A walk through a minibinder interface on sirohydrochlorin cobaltochelatase

A methionine on a surface loop offered a flexible, greasy foothold in the middle of this site. The target was a sirohydrochlorin cobaltochelatase from Betaproteobacteria, and the binder a 63-residue miniprotein with three helices. All structures here were predicted, and every outcome was computed from their interfaces, with nothing measured.

Target sequence: MHGIVLFAHGARDPEWARPFEAIRDRVRSSRPECPIALAYLEIMSPGLEEAIDAVIGEGASSITVFPLFMAQGGHLKQDLPRILDAIRAQRKHVPISLETSVGEVPELLDAISTWVLNRVD

Starting binder sequence: SDDESEEGKVIIRLLAGLDPEEKVEFLNQQLRRNGKPPIEADPSEYADTSPEELLAALREMLQ

Computed backbone of the complex, before any changes:
């Protein structure tokens, strides 16, 4: 089974997570056979390692991590591959892939401009 | 209603984490994709710019 981990920033306000939870739920509805978890960089639970372990526990034999960030500051850009390598070292039998951040996805960038241009005051 | 605003809520949250240099880069990514020249702005001009204000600025630049 292919596991999906959506990876978002996190914040103190619990309502911050609602739109990302909606994304997870839409993906789950479209791929009910794929284990899926939503993970957070900081403040909220679960963190990335916990989320990866959860989808492995649900039967994932491979995992793709989707970073949901508009920008990856130099710190995150360098740190995320390193963080993921540490997680991989303890889970050598499960391949873990890292996708390009959603902020670099052409479809998202086009959706933003379309949404902006179509907004009605 | 709430469903129609969910995309905006995601966009707002993604933009809320940007520092001033990243705000300028976001605008230039959008300008580039829409065939517009990049802006030459001091990032400090965007230090206090909210996500909503950033999107409003983008709208003006794309028109």
């Amino acid at each position: 089974m292919h596991g999906i981990v959506l990876f978002a920033h996190g914040a103190r306000d619990p309502e911050w997570a609602r739109p990302f939870e909606a994304i997870r739920d839409r993906v789950r509805s479209s791929r009910p056979e794929c284990p899926i978890a939503l993970a957070y960089l900081e403040i909220m639970s679960p963190g990335l390692e916990e989320a990866i372990d959860a989808v492995i526990g649900e039967g994932a034999s491979s995992i793709t991590v989707f970073p949901l960030f508009m920008a990856q500051g130099g710190h995150l850009k360098q740190d995320l591959p390193r963080i993921l390598d540490a997680i991989r070292a303890q889970r050598k039998h499960v391949p873990i892939s890292l996708e390009t951040s959603v902020g670099e996805v052409p479809e998202l960038l086009d959706a933003i401009s379309t949404w902006v241009l179509n907004r009605v005051d | 209603s709430d469903d129609e605003s969910e995309e905006g809520k995601v966009i707002i949250r993604l933009l809320a984490g940007l520092d001033p240099e990243e705000k300028v880069e976001f605008l230039n990514q959008q300008l580039r994709r829409n065939g517009k020249p990049p802006i030459e702005a001091d990032p400090s001009e965007y230090a206090d710019t909210s996500p909503e204000e950033l999107l409003a600025a983008l709208r003006e630049m794309l028109q």

That methionine, M70, met binder residues L14, L15, L18 and F26. The binder's first helix also lay against the target's W16, P19 and F20, while its second and third helices followed the target helix bearing L109, I112 and V116. Each trial made substitutions in the running best, initially this starting design, and was compared with it.

Trial 1 made L18G/F26L/L62Q, and predicted binding was much weaker. Binder L18 and F26 had shared the target's M70, and L62 had rested on S113 and L117. The variant could not be placed reliably, plausibly because it gave up nonpolar surface at both ends of the interface.

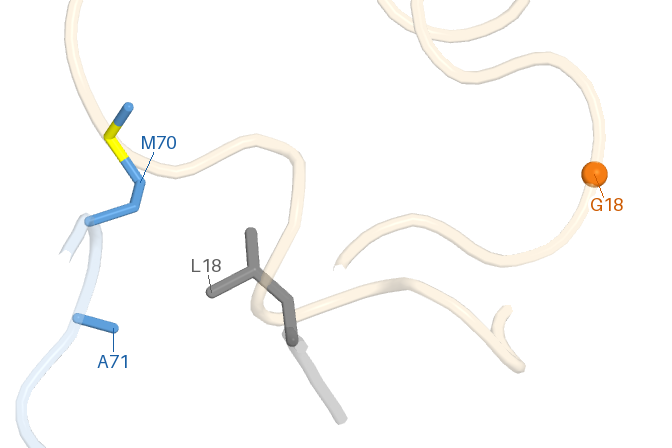
L18G near target M70 and A71, with the variant laid onto the earlier pose; in close-ups the old side chain is gray, the new one orange and target residues blue. In every panel, a dashed line is a polar contact in that particular model; only those that persist from model to model count as bonds in the text.

In trial 2, R33F/L55F/R59Y was strongly disfavored by the calculation. Binder R33 had lain across the target's P106 and L109 and formed a salt bridge with D110, while L55 and R59 had met V116. No dependable pose emerged. Phenylalanine cannot replace that charge pairing, and the added rings may also have crowded the interface.

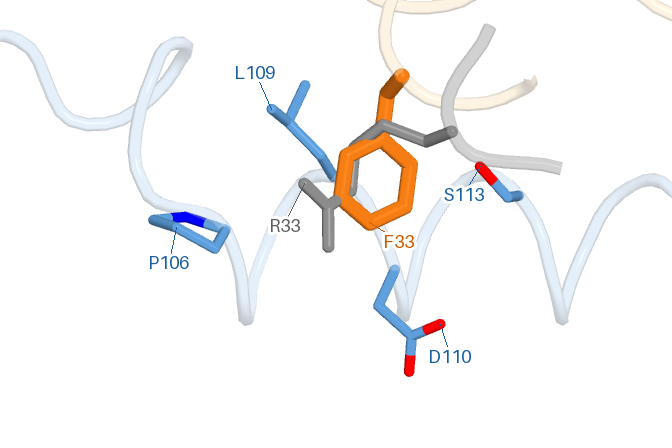
R33F with target P106, L109, D110 and S113.

Trial 3, L18M/Q30V, left predicted binding essentially unchanged and was not kept. Binder M18 only grazed the target's A71, and V30 lacked the glutamine's hydrogen bond to the L109 backbone. A new hydrogen bond from binder S5 to target W115 may have helped offset these losses.

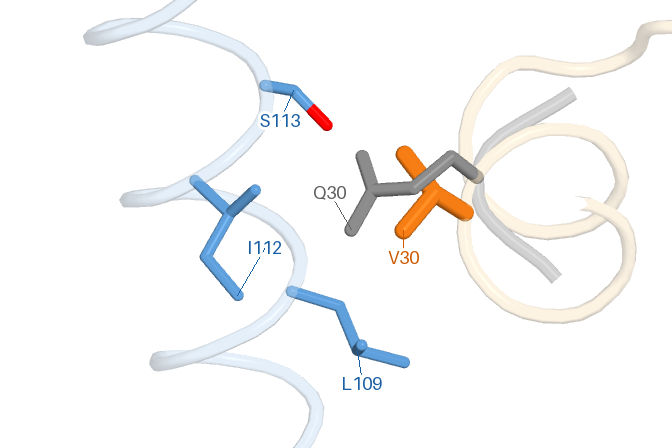
Q30V beside target L109, I112 and S113.

L18M/R33A, in trial 4, was predicted to impair binding severely. The complex had no trustworthy arrangement. Since L18M had been tolerated in trial 3, suspicion fell on R33A: alanine is uncharged and far too short to reach the target's D110.

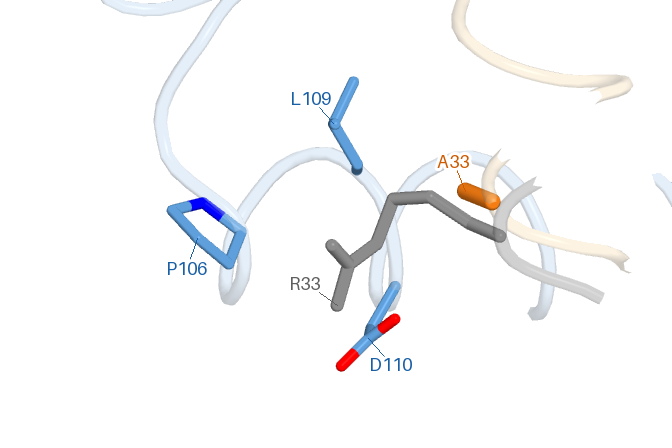
R33A with target P106, L109 and D110.

With V10D/Q30V/Q63A in trial 5, predicted binding was weaker. Binder V10 had sat against the target's P19 and I23; aspartate kept P19 but left I23 and paired with the target's R18. V30 made only glancing contacts, and A63 made no steady ones. The pose shifted, and binder K9, I11 and R13 each lost an interaction, suggesting that the new salt bridge was a poor trade for nonpolar contact.

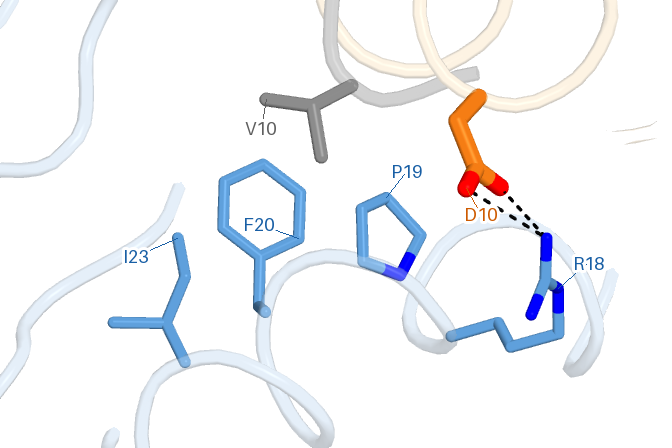
V10D among target R18, P19, F20 and I23.

Trial 6 combined V10D/R33E, which the calculation heavily disfavored. No reliable pose was found. Besides putting a charge by the target's nonpolar P19 and I23, the pair placed an acid where arginine had faced D110, probably turning attraction into repulsion.

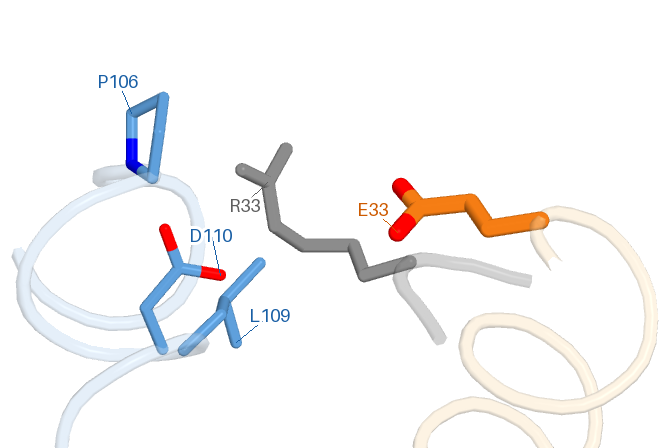
R33E by target P106, L109 and D110, with the variant laid onto the earlier pose.

Trial 7 introduced R33Y/R59M and was predicted to impair binding. Its placement was again uncertain. Methionine could in principle suit the target's V116, but tyrosine could not supply a positive charge for D110, making that loss the likelier explanation.

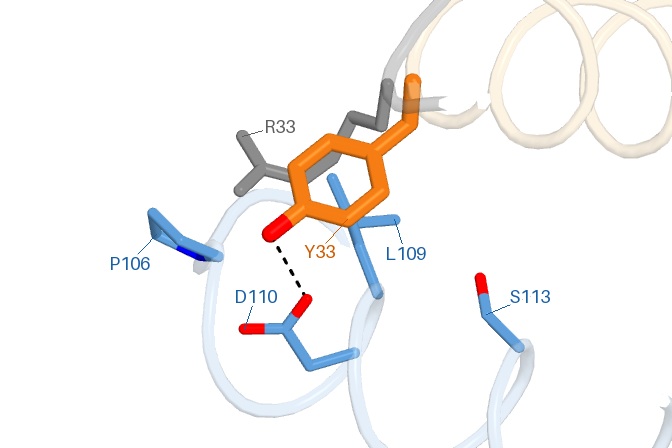
R33Y with target P106, L109, D110 and S113.

In trial 8, D3F/G17P/R59G was favored by the calculation and became the running best. Binder positions 3 and 17 had made no steady target contact; now F3 lay against W115 and P17 against the target's H9. G59 retained only a faint touch on V116 and V120, while binder Q29 gained contact with L109 and a hydrogen bond to the G103 backbone. Aromatic packing and a stiffer loop could both have helped, but their shares were not separable.

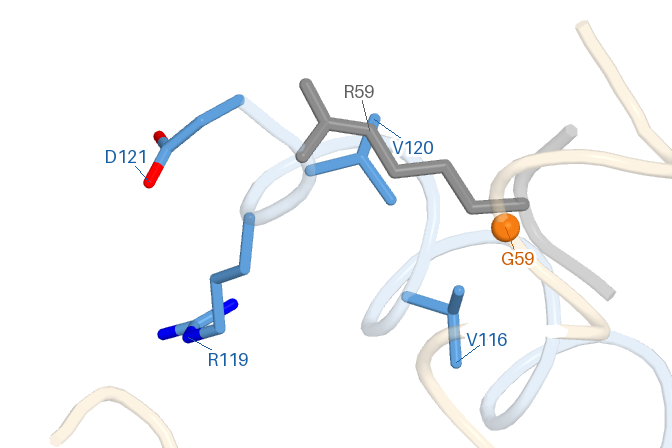
R59G near target V116, R119, V120 and D121.

Trial 9 made R13A alone, and predicted binding was stronger, so it was carried forward. The binder's arginine had hydrogen-bonded to the backbone of target E15 and W16 and touched W16, P19 and F20. Alanine still nestled against W16 and F20, and its own backbone hydrogen-bonded to W16. This aromatic patch apparently suited a small side chain, perhaps because a long, charged one was costly to hold there.

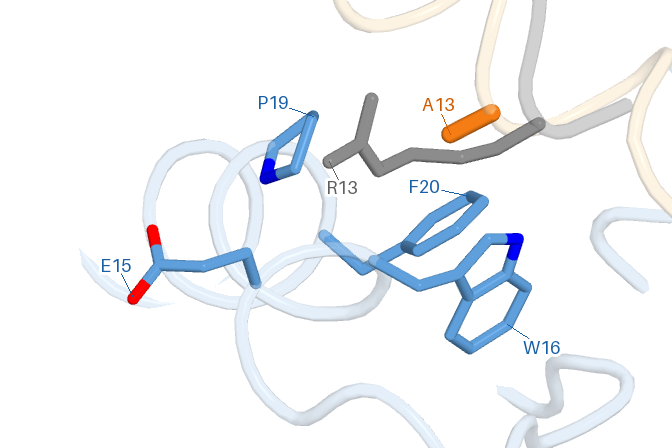
R13A against target E15, W16, P19 and F20.

D2P/I12K, in trial 10, was predicted to improve binding and joined the running best. Unlike the aspartate, binder P2 settled against the target's R119, as did neighboring F3, although L55 lost V116. Neither residue at position 12 touched the target steadily. The new contacts pointed toward the proline, but a contribution from lysine could not be excluded.

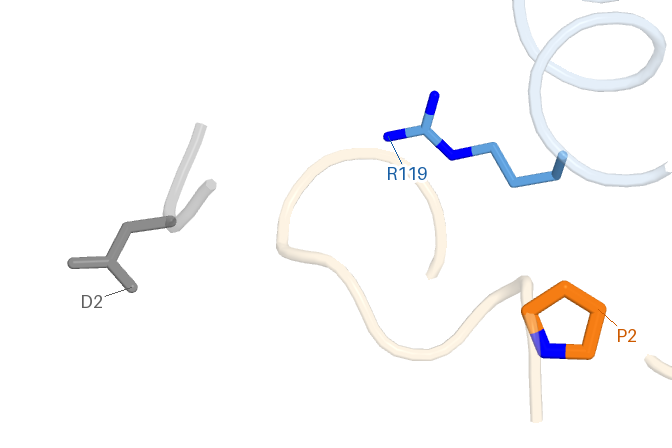
D2P beside target R119, with the old binder laid onto the new pose.

Trial 11 brought in E22Y/F26W/G59W, and predicted binding was far weaker. Binder Y22 added contacts with the target's G73 and G74, W26 kept M70 and I112, and W59 spread over V116, L117 and V120. Meanwhile binder Q29 lost G103 and L109, and F3 left R119. The larger rings may have displaced useful interactions, though the contacts alone did not explain so large a drop.

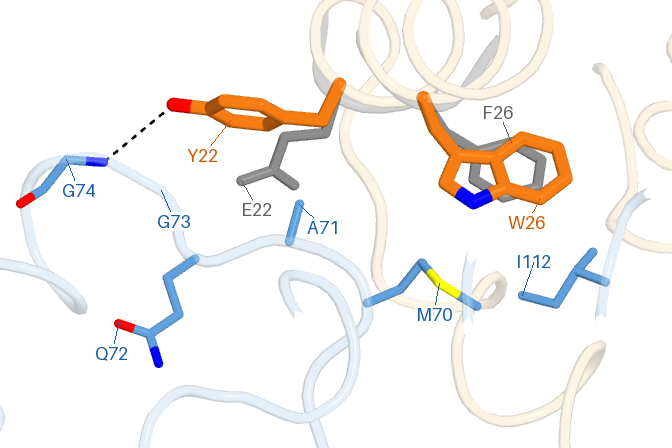
E22Y and F26W with target M70, A71, Q72, G73, G74 and I112.

The calculation disfavored Q29N/L62Q in trial 12. Asparagine, one carbon shorter than glutamine, only brushed the target's G103 and L109 and lost the backbone hydrogen bond. Binder Q62 hydrogen-bonded to S113 but gave up the leucine's contact with L117, and Q30 lost its bond to L109. Reduced reach and added polarity were both plausible causes.

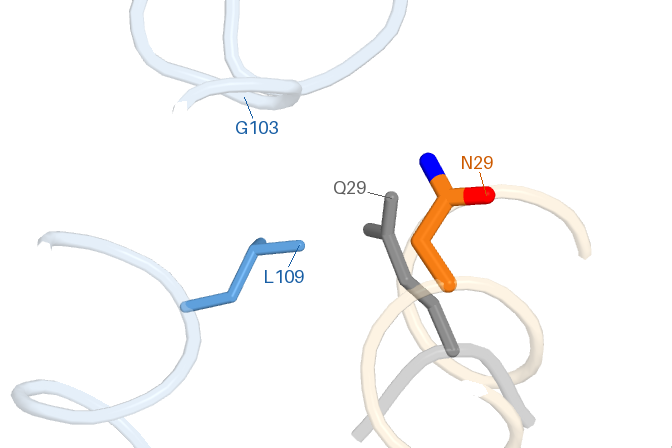
Q29N near target G103 and L109.

Trial 13 made K9S, with no appreciable change in predicted binding, and the running best stood. Serine touched the target's P19 as lysine had, and binder E6 gained a salt bridge with the target's R26. The long, charged side chain at binder position 9 thus seemed dispensable.

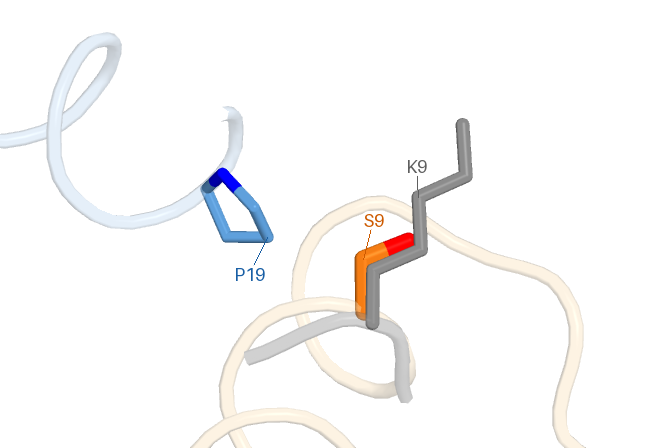
K9S next to target P19.

In trial 14, V10I/L58Q/L62R was predicted to impair binding greatly. Binder I10 kept the valine's partners, P19 and I23, but Q58 moved from the fringe of I112 and V116 to V120, and R62 had no lasting target contact. The pose shifted, and binder P2 and F3 lost their hold on R119 and W115. Replacing the leucines with polar residues may have unsettled the third helix.

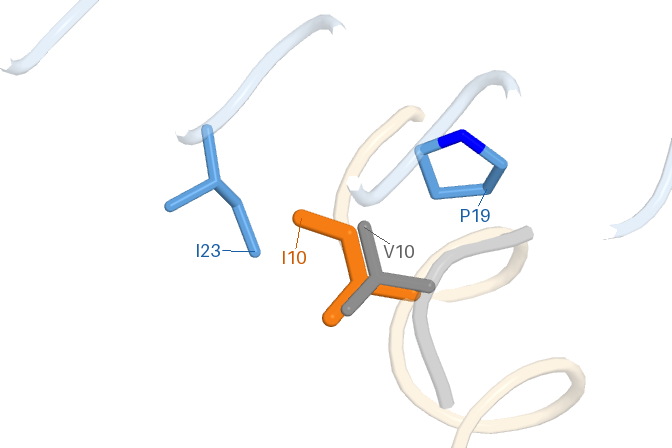
V10I against target P19 and I23.

Predicted binding was weaker with P2N/Q30I/R33N in trial 15. Binder N2 no longer met the target's R119, and I30 touched L109 and I112 without the backbone hydrogen bond. N33 kept L109 and hydrogen-bonded to D110, but lost P106 and the charge pairing. Binder Q29 also let go, so the losses were spread across the interface.

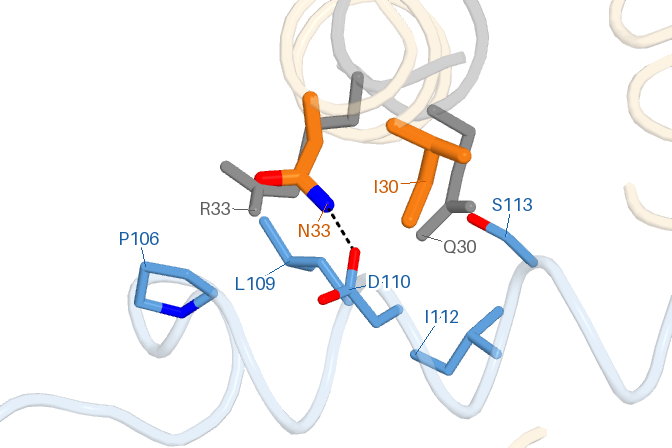
R33N and Q30I with target P106, L109, D110, I112 and S113.

Trial 16, E6I/E7Q/L58N, was sharply disfavored by the calculation. The variant could not be positioned with any certainty. Binder E7 had leaned on the target's W115, but E6 had no steady contact and L58 only a marginal one, so the contacts explained little. Asparagine at 58 might have disturbed the binder's own core.

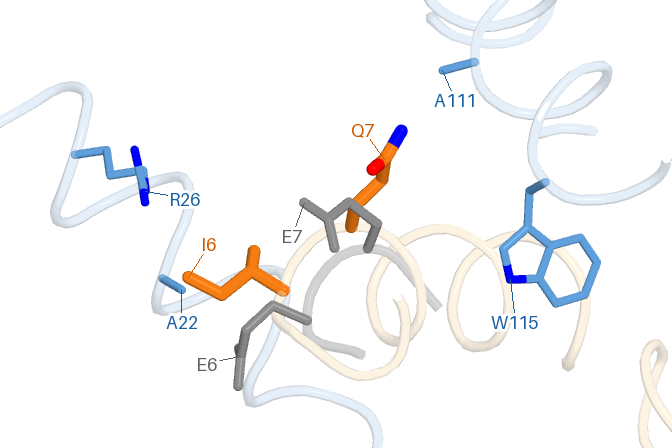
E7Q and E6I near target A22, R26, A111 and W115.

F3E/P17G, in trial 17, was predicted to impair binding. Binder E3 left the target's W115 and only skimmed R119 despite their opposite charges, while G17 lost the target's H9. Binder E7 also lost W115. This supported a role for the phenylalanine, the proline or both, without separating them.

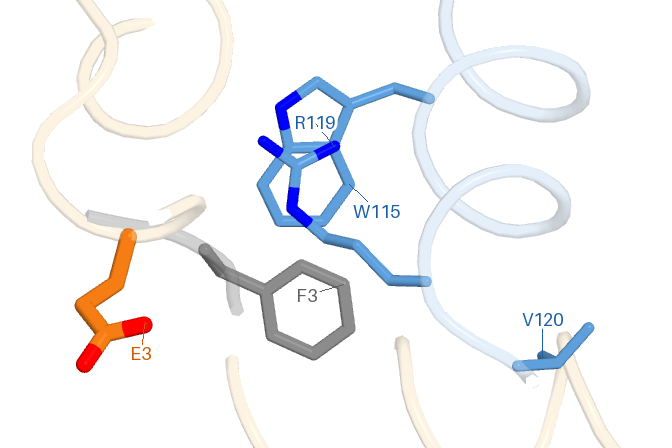
F3E with target W115, R119 and V120.

Trial 18 paired L18M/F26L, and predicted binding was much weaker. Both binder residues still touched the target's M70, but M18 lost A71 and L26 lost I112. Because L18M had been tolerated in trial 3, albeit in a different background, F26L was the likelier cause: leucine seemed too small to span M70 and I112.

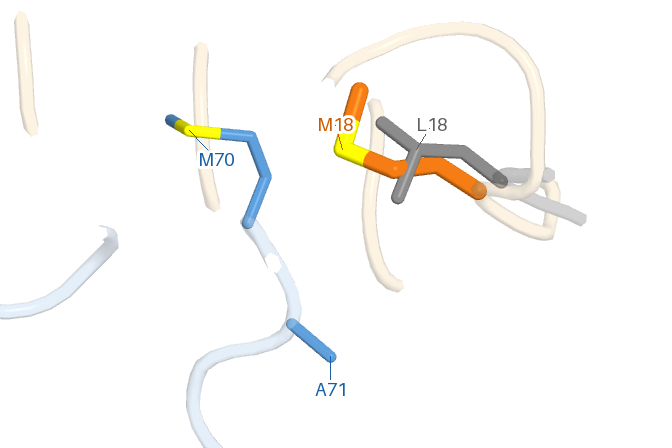
L18M beside target M70 and A71.

The best design overall came from trial 10 and carried D2P/D3F/I12K/R13A/G17P/R59G. Its interface was predicted with confidence, and its computed binding was far stronger than that of the start.

Final binder sequence: SPFESEEGKVIKALLAPLDPEEKVEFLNQQLRRNGKPPIEADPSEYADTSPEELLAALGEMLQ

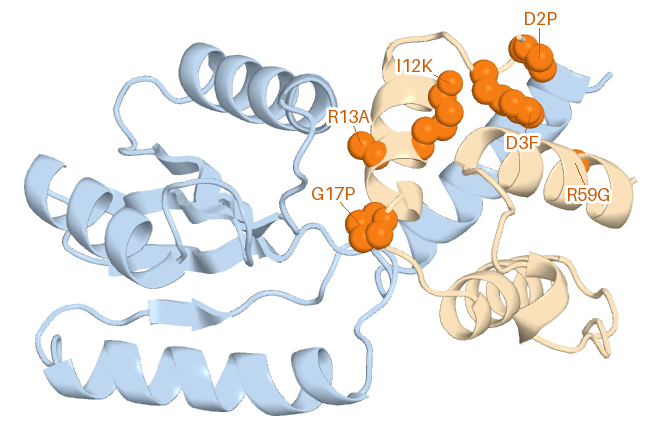
The whole final complex, with the target pale blue, the binder pale orange and side chains that differ from the start as orange spheres.

The predictions favored a nonpolar center, with binder L14, L18 and F26 around the target's M70, V10 on P19 and I23, I11 on I112 and W115, and L62 on L117. They favored a small residue at binder position 13 against W16 and F20, the only gain traced to a single substitution. At the edges, the preferred design placed P2 and F3 by the target's R119 and W115, and P17 by its H9. Along the second helix, it kept Q29 and Q30 for hydrogen bonds to the target backbone, though Q30 was replaceable in one variant, and R33 for its salt bridge with D110.

The calculations argued against removing R33, shrinking F26, placing an acid at binder position 10, making positions 58 or 62 polar, or adding several bulky rings at once. Most of these warnings came from combined substitutions and so remained inferences. Overall, the predictions favored side chains sized to their patch of the target over those that merely made more contacts.